# Reading a Minibinder Interface on a Gamma-Glutamylcyclotransferase Family Protein

The target is a gamma-glutamylcyclotransferase family protein from Alicyclobacillaceae.

Target sequence: MKHLSVFVYGTLRLGQSNHGVIAPHVVRPLGGGSISGRMYHWGGFPAVSLDKPGVVYGEWYEIKASGLATLDRLEGYPTLYQRSEVWDLSGKFRGLVYHMSDAKARQHGYGVIPSGDWLLRGDGVIRKAAVVAD

Starting binder sequence: QKTENEPLFEIMMQLVPENALYRVEAHRIAALEDGDSDEEKKRKFLEVLDKLEVALKEKLANQ

The two are predicted to dock like this:
């Protein structure tokens, strides 16, 4: 297949700073979703560990396979981020996610984002949504 | 695409400079900790990151 699915949970999400990097490669959005993992703040973007329990919220996109090279460059694959195939917690989607080992994410990160949602991260000013998050 | 670091440079220069500087540092740490990469490729990549850092700091200074 010339297309593949990718789960994005940070700055590539709709309305976030880097969405313009993925947008030219999107065949269609597949919708919001979640995966198992722990989200860390990395100063302007998040990192996710698949090795720890928790829920990470994000968005699924079907992209042209040729767009993977662009995402790999932004994410520094395989040196900065790893990538693996995962299932959405709903079971409806599967595809690629960029992630880190928990040790790396913790060692160089700025702490856990307890909500698992980049939009509820708190950016030096606590947002109402972050306080109310599940 | 090891021969062209221009796509990364172009991508990073379109980002909010403060956020992009965090990514530059993350890329640098990862590259320096990577024991498996070709040393020549690593050197060239670090040079791009250095140029990016300078350019991004100039954007911040001119805000």
């Amino acid at each position: 297949m010339k297309h593949l699915s990718v789960f994005v949970y940070g700055t590539l999400r709709l309305g976030q700073s880097n969405h313009g990097v993925i947008a030219p490669h999107v065949v269609r959005p597949l919708g919001g979703g979640s995966i198992s993992g722990r989200m860390y703040h990395w100063g302007g973007f998040p990192a996710v560990s698949l090795d720890k329990p928790g829920v990470v919220y994000g968005e699924w996109y079907e992209i042209k396979a040729s767009g993977l090279a662009t995402l790999d460059r932004l994410e520094g694959y395989p040196t900065l981020y790893q990538r693996s195939e995962v299932w959405d917690l709903s079971g409806k989607f599967r595809g690629l996610v960029y992630h880190m080992s928990d040790a790396k994410a913790r060692q160089h990160g700025y702490g856990v984002i307890p909500s698992g949602d980049w939009l509820l991260r708190g950016d030096g000013v606590i947002r109402k949504a972050a306080v109310v998050a599940d | 695409q090891k021969t062209e670091n221009e796509p990364l440079f172009e991508i990073m220069m379109q980002l909010v400079p403060e956020n992009a500087l965090y990514r530059v540092e993350a890329h640098r740490i990862a590259a320096l900790e990577d024991g498996d990469s070709d040393e020549e490729k690593k050197r060239k990549f670090l040079e791009v990151l250095d140029k990016l850092e300078v350019a991004l700091k100039e954007k911040l200074a001119n805000q």

Every structure and binding outcome in these notes comes from a structure prediction model; none was measured.

## Helix 2 near T79 and L80, and the binder's first residues

Round 1 is a single swap, A30→G. Binding-wise, the A30→G variant is predicted to be impaired. Position 30 lies in the binder's helix 2, where the working design, for now the starting binder, rests the alanine's small methyl group against the target's T79 and L80. Glycine has no side chain to offer there, and it also makes a helix more flexible; either could plausibly explain the loss. The model gives no reliable placement for the variant, so its new contacts can't be read. The working design keeps A30.

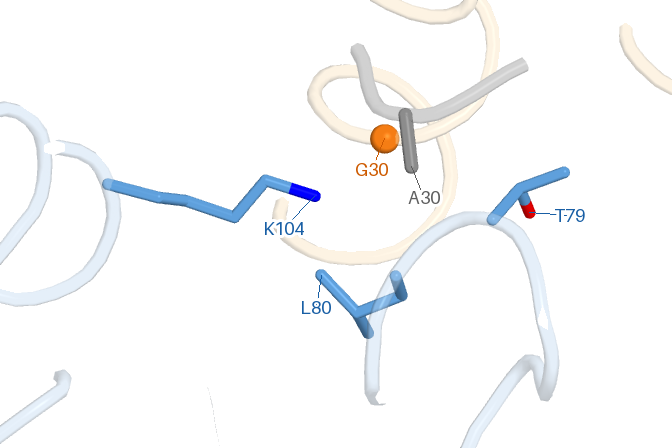
Close-up of A30→G, with the old side chain in gray, the new one in orange and the target's T79, L80 and K104 in blue. In every panel, a dashed line is a polar contact in that particular model; only those that persist from model to model count as bonds in the text.

Round 2 moves to helix 1 with N5→E. The short version for N5→E: likely no change, according to the prediction. N5 makes no lasting contact with the target in the working design, so there is little for the swap to disturb. The glutamate's own position is not predicted with confidence. The working design keeps N5.

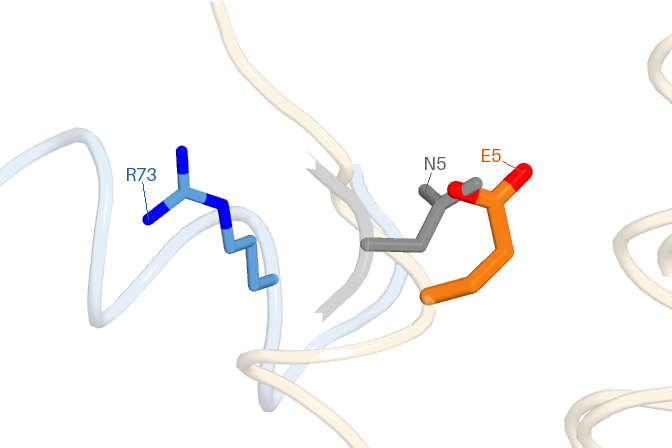
Close-up of N5→E beside the target's R73.

Round 3 pairs two swaps, K2→E/A26→Q. Comment attached to K2→E/A26→Q: the pair seems to hurt binding, as modelled. K2 sits in the loop at the start of the binder and has no steady partner on the target. A26, in helix 2, lies against the target's W42 and L80. Glutamine is longer and polar, which may suit those two nonpolar side chains poorly, but the swaps came together and neither can be blamed alone. The variant's pose is uncertain too. The working design keeps K2 and A26.

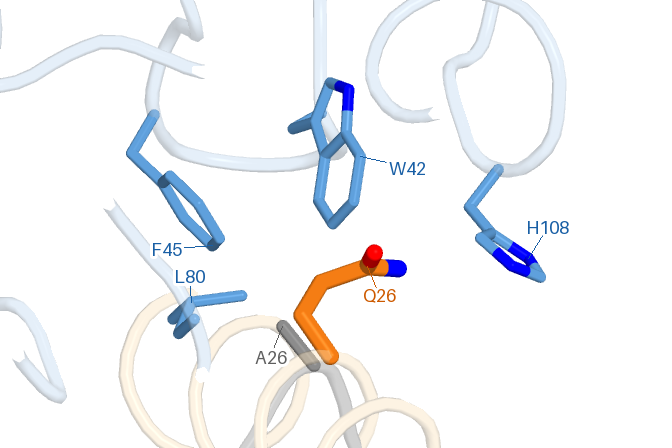
Close-up of A26→Q, laid onto the earlier design's pose, with the target's W42, F45, L80 and H108.

Round 4 tries A31→K, one residue along from A30. Entry note: the A31→K variant is predicted to bind the target less tightly than the working design. A31 makes only a marginal contact with the target's T79, so little contact is at stake. What changes is the side chain's size and charge: lysine is long and positive where alanine is small and neutral, and that may be hard to accommodate. With no dependable pose for the variant, this stays a guess. The working design keeps A31.

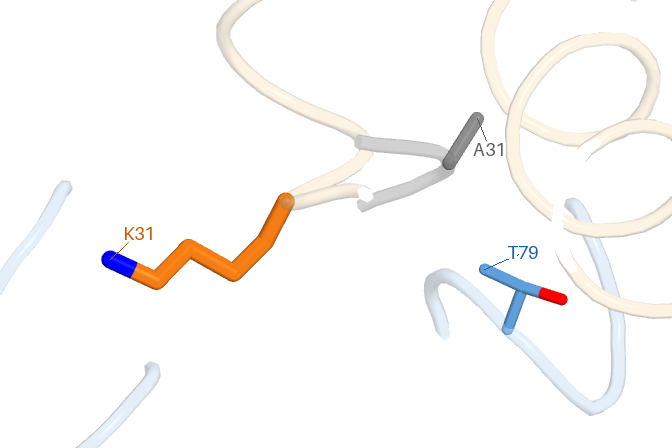
Close-up of A31→K, laid onto the earlier design's pose, with the target's T79.

## From R23 to the H108 end, with stops on helix 1

Round 5 combines R23→A/A30→M, both in helix 2. With R23→A/A30→M, the predicted hold of the binder on the target loosens. R23 is a busy residue: it forms a salt bridge with the target's E75, hydrogen-bonds to T11, and lies against F45 and L74. Alanine can supply neither the charge nor the reach. At position 30, methionine puts a much longer side chain where alanine touched T79 and L80. Both changes could plausibly cost something, and the round can't divide the loss between them, particularly as the variant's pose is unsure. The working design keeps R23 and A30.

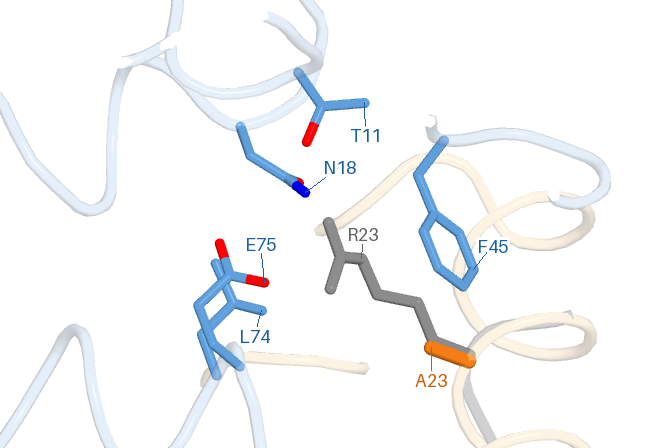
Close-up of R23→A, laid onto the earlier design's pose, with the target's T11, N18, F45, L74 and E75.

Round 6 takes I29→K, also in helix 2. I29→K binding outlook: likely negative, by the model's reckoning. In the working design, I29 lies against the target's H108. Lysine swaps a nonpolar side chain for a positively charged one, and a histidine, which can itself carry positive charge, is probably a poor neighbor for it. The model doesn't settle where the lysine goes. The working design keeps I29.

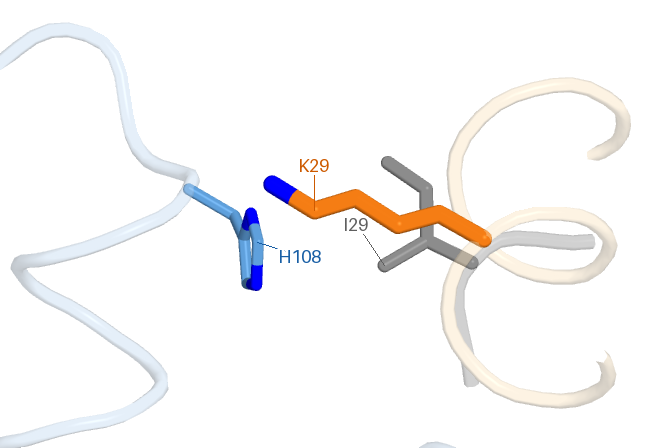
Close-up of I29→K, laid onto the earlier design's pose, with the target's H108.

Round 7 returns to helix 1 with M12→I. Binding-wise, the M12→I variant is predicted to be unchanged. M12 only grazes the target's L74 here, and isoleucine is also nonpolar, so the character of the spot is likely preserved. The variant's contacts can't be read with confidence. The working design keeps M12.

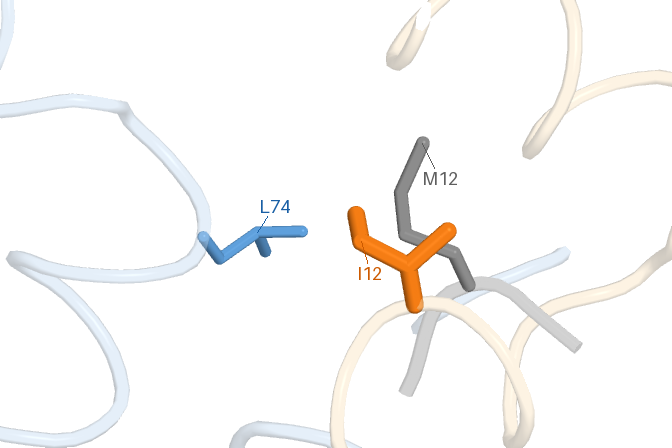
Close-up of M12→I with the target's L74.

Round 8 makes E33→Q, near the end of helix 2. The short version for E33→Q: likely worse binding, again as a prediction. E33 hydrogen-bonds to the target's H108. Glutamine is almost the same size and can still hydrogen-bond, but it has lost the negative charge. That makes this a neat comparison: the charge itself may matter beside a histidine. The new side chain's placement is uncertain, so its bonding can't be checked. The working design keeps E33.

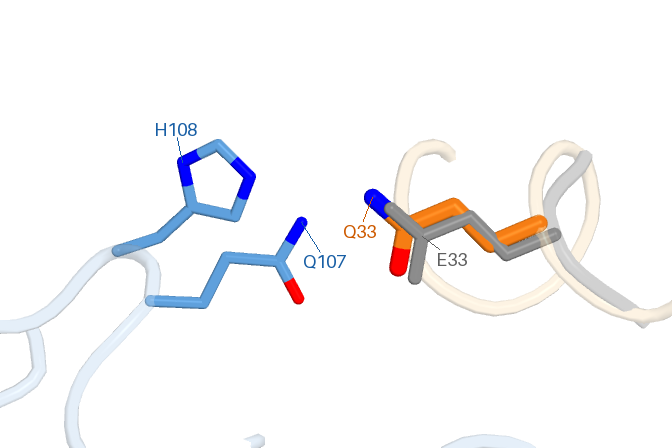
Close-up of E33→Q with the target's Q107 and H108.

Round 9 goes to the very first residue, with Q1→E. Comment attached to Q1→E: it seems not to matter for predicted binding. Position 1 is in the opening loop and has no steady contact with the target before or after the swap. A new charge with no partner nearby has little to act on. The working design keeps Q1.

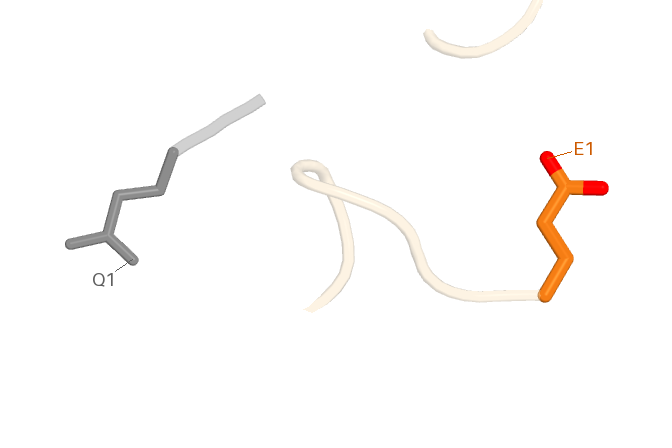
Close-up of Q1→E, with the old binder laid onto the new pose and no target residue close enough to be drawn.

## Helix 1 over R73 and L74, and position 22

Round 10 swaps I11→L in helix 1. Entry note: the I11→L variant is predicted to bind the target far more tightly than the working design. The isoleucine lies against the target's L74 alone; the leucine meets V21 and R73 as well. Next to it, the binder's L8 now also touches R73. The two side chains have the same number of atoms and are equally nonpolar, so the likely lesson is about shape: leucine's branching appears to suit this surface better. L11 joins the working design.

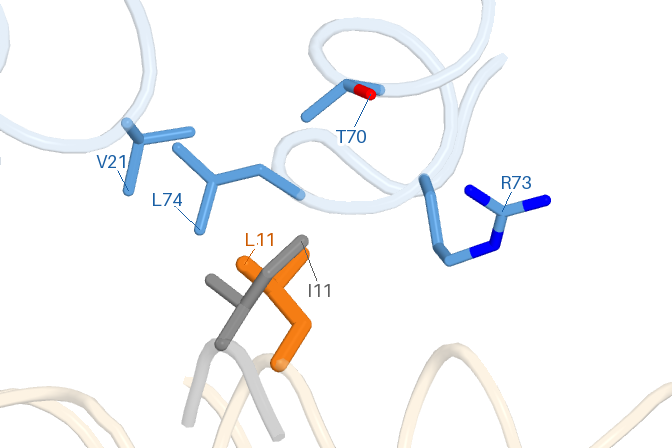
Close-up of I11→L with the target's V21, T70, R73 and L74.

Round 11 brings P7→L/Y22→F, one swap in each helix. With P7→L/Y22→F, the predicted hold of the binder on the target tightens, a plain gain. Position 7 touches the target's R73 with either residue, though leucine is the more natural fit within a helix. At position 22, phenylalanine keeps the aromatic ring and the contacts with G43 and F45, drops the tyrosine's hydroxyl, and loses touch with G44. Elsewhere, the binder's E4 now forms a salt bridge with R73, while L8 and L11 ease off that residue and L11 also leaves V21. That new charge pairing may account for part of the gain, but the two swaps can't be credited separately. Both L7 and F22 join the working design.

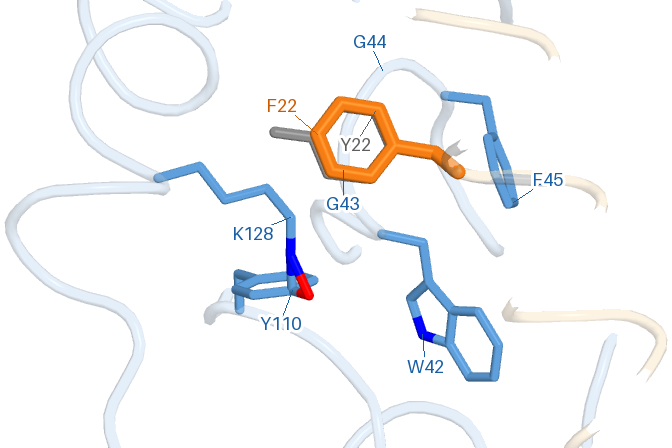
Close-up of Y22→F with the target's W42, G43, G44, F45, Y110 and K128.

Round 12 tests L7→Y/D34→T. L7→Y/D34→T binding outlook: likely strongly negative, in the model's view. The contacts alone would not suggest it. Y7 still lies against the target's R73 and adds a hydrogen bond to T70, and the binder's L15 and F22 each pick up a neighbor. The visible cost is at position 34, in the loop after helix 2, where threonine hardly meets the target's T79 as aspartate did. That seems small for so large a drop, so the cause stays open, and so does each swap's share. The working design keeps L7 and D34.

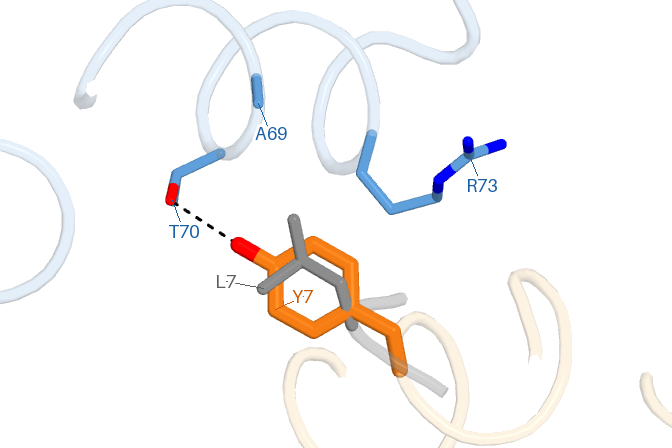
Close-up of L7→Y with the target's A69, T70 and R73.

## The H108 end again, then positions 8 and 27

Round 13 joins two neighbors, E33→R/D34→E. Binding-wise, the E33→R/D34→E variant is predicted to be severely impaired. E33 gives up its hydrogen bond and its packing with the target's H108; R33 bonds to Q107 instead. E34 still touches T79, much as D34 did. Reversing the charge beside H108 is a reasonable suspect, and it agrees with the weaker prediction for glutamine at 33, but the paired swap at 34 keeps this from being proof. The working design keeps E33 and D34.

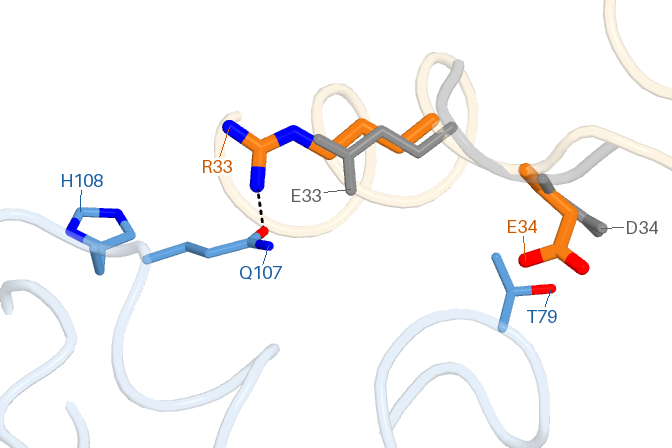
Close-up of E33→R/D34→E with the target's T79, Q107 and H108.

Round 14 pairs L8→M/H27→F, again one in each helix. The short version for L8→M/H27→F: likely much better binding, as computed. M8 lies firmly against the target's R73, which L8 only brushed. H27 had a hydrogen bond to the backbone of L74 and a contact with L80; F27 gives up the bond but touches E75, G76 and L80. Around them, L11 regains V21 and R73, and M12 now rests on L74. More nonpolar contact on both helices probably outweighs the lost bond, though the share owed to each swap is unknown. M8 and F27 join the working design.

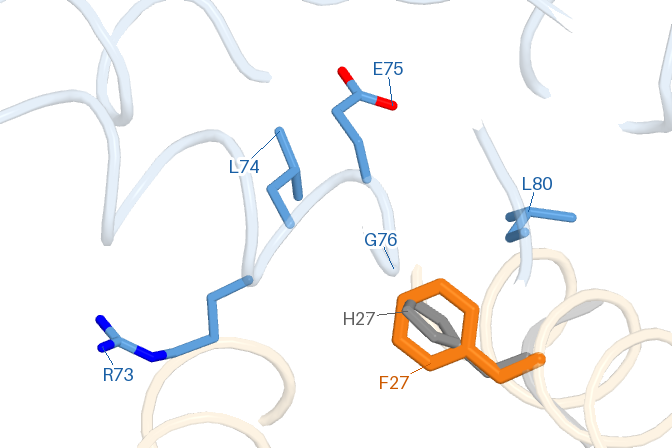
Close-up of H27→F with the target's R73, L74, E75, G76 and L80.

## Helix 2 over W42, F45 and L80

Round 15 isolates position 26 with A26→S. Comment attached to A26→S: it seems to hurt predicted binding badly. Serine keeps all of the alanine's neighbors on the target, W42, F45 and L80, so the contact pattern does not explain the drop. Serine is only slightly larger than alanine, but it carries a polar hydroxyl, which may be unwelcome among such nonpolar side chains. The working design keeps A26.

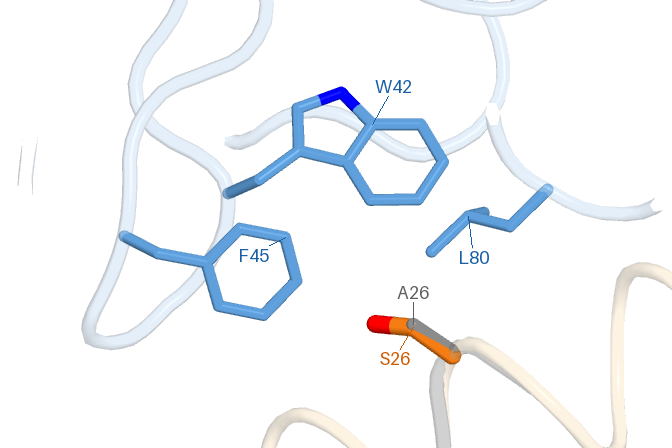
Close-up of A26→S with the target's W42, F45 and L80.

Round 16 combines F27→P/E33→T. Entry note: the F27→P/E33→T variant is predicted to bind the target far less tightly than the working design. Proline lacks the phenylalanine's aromatic ring and tends to disrupt a helix, and position 27 is in the middle of one. Threonine is shorter than glutamate and uncharged, so it is a weak stand-in beside the target's H108. Either swap could do harm, and the unreliable pose doesn't help separate them. The working design keeps F27 and E33.

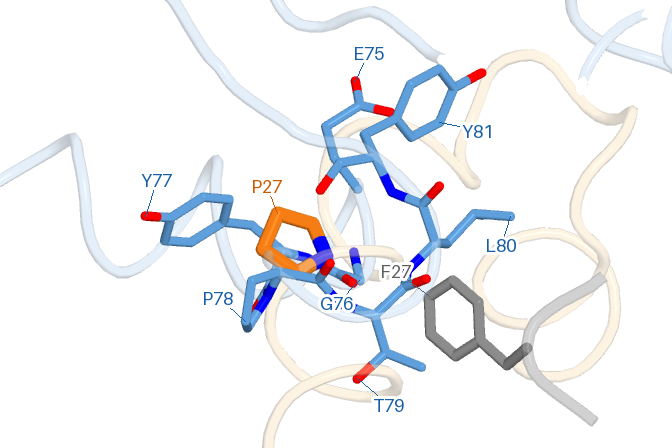
Close-up of F27→P, laid onto the earlier design's pose, with the target's E75, G76, Y77, P78, T79, L80 and Y81.

## Back to R73, then to T79

Round 17 takes E4→L, at the start of helix 1. With E4→L, the predicted hold of the binder on the target loosens greatly. E4 forms a salt bridge with the target's R73. Leucine still touches R73 but has no charge to pair with it, which is the likeliest reason for the fall. Over in helix 2, A26 also loses its contact with F45. The working design keeps E4.

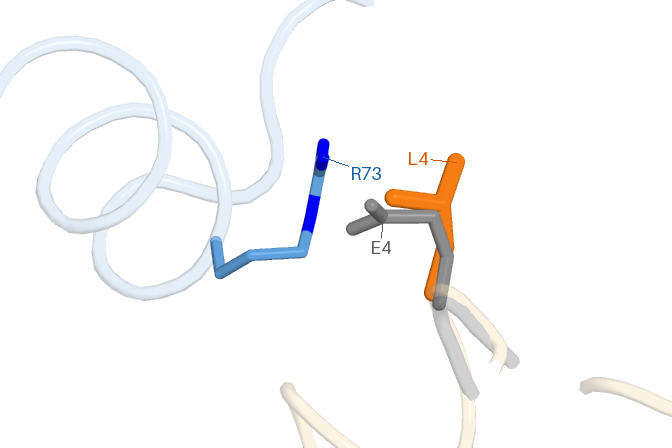
Close-up of E4→L with the target's R73.

Round 18 pairs A30→V/A31→E. A30→V/A31→E binding outlook: likely strongly negative, on the model's evidence. Valine is bulkier than the alanine that meets the target's T79 and L80, and glutamate puts a long, charged side chain at 31, as lysine did earlier with the opposite sign. Size is a fair suspect at both positions, but the swaps aren't separated and the pose is not trustworthy. The working design keeps A30 and A31.

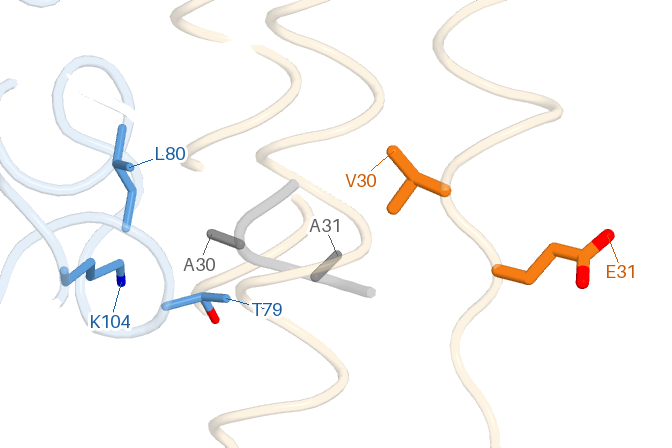
Close-up of A30→V/A31→E, laid onto the earlier design's pose, with the target's T79, L80 and K104.

The best design overall is therefore the one carrying P7→L, L8→M, I11→L, Y22→F and H27→F, predicted to bind far better than the starting binder.

Final binder sequence: QKTENELMFELMMQLVPENALFRVEAFRIAALEDGDSDEEKKRKFLEVLDKLEVALKEKLANQ

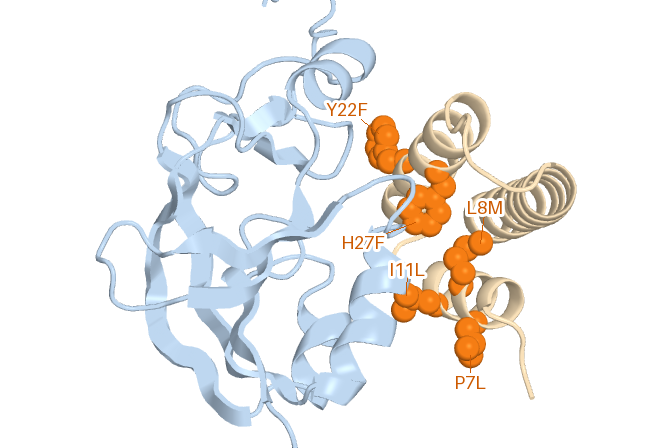
The whole final complex, with the target in pale blue, the binder in pale orange and the side chains that differ from the start as orange spheres.

## What this target wants from a binder

On helix 1, the predictions favor a nonpolar face over the target's V21, R73 and L74, with a negative charge at its start. Leucine at 11 has the clearest support, since it was tested alone. Leucine at 7 and methionine at 8 also look favorable, but each arrived with a partner. Position 12 accepts methionine or isoleucine. Glutamate at 4 should stay, to pair with R73.

On helix 2, the predictions favor an aromatic residue at 22 near G43 and F45, and phenylalanine at 27 against G76 and L80, both with the doubt that comes from paired swaps. R23 is best kept for E75 and T11, though its removal was never tested alone. Alanine suits 26, where polar replacements fare worse, and 30, where glycine, methionine and valine all do. Position 31 also looks best small and uncharged. Near H108, keep isoleucine at 29 and glutamate at 33; every replacement tried at 33 is predicted to weaken binding. The loop residue D34 was changed only alongside other positions, so its own value is unsettled.

What to avoid, then, is polarity against W42 and L80, bulk near T79, positive charge beside H108, and the loss of the charges that meet R73 and E75. Positions 1 and 5, which have no steady contact with the target, look free to vary, at least to glutamate.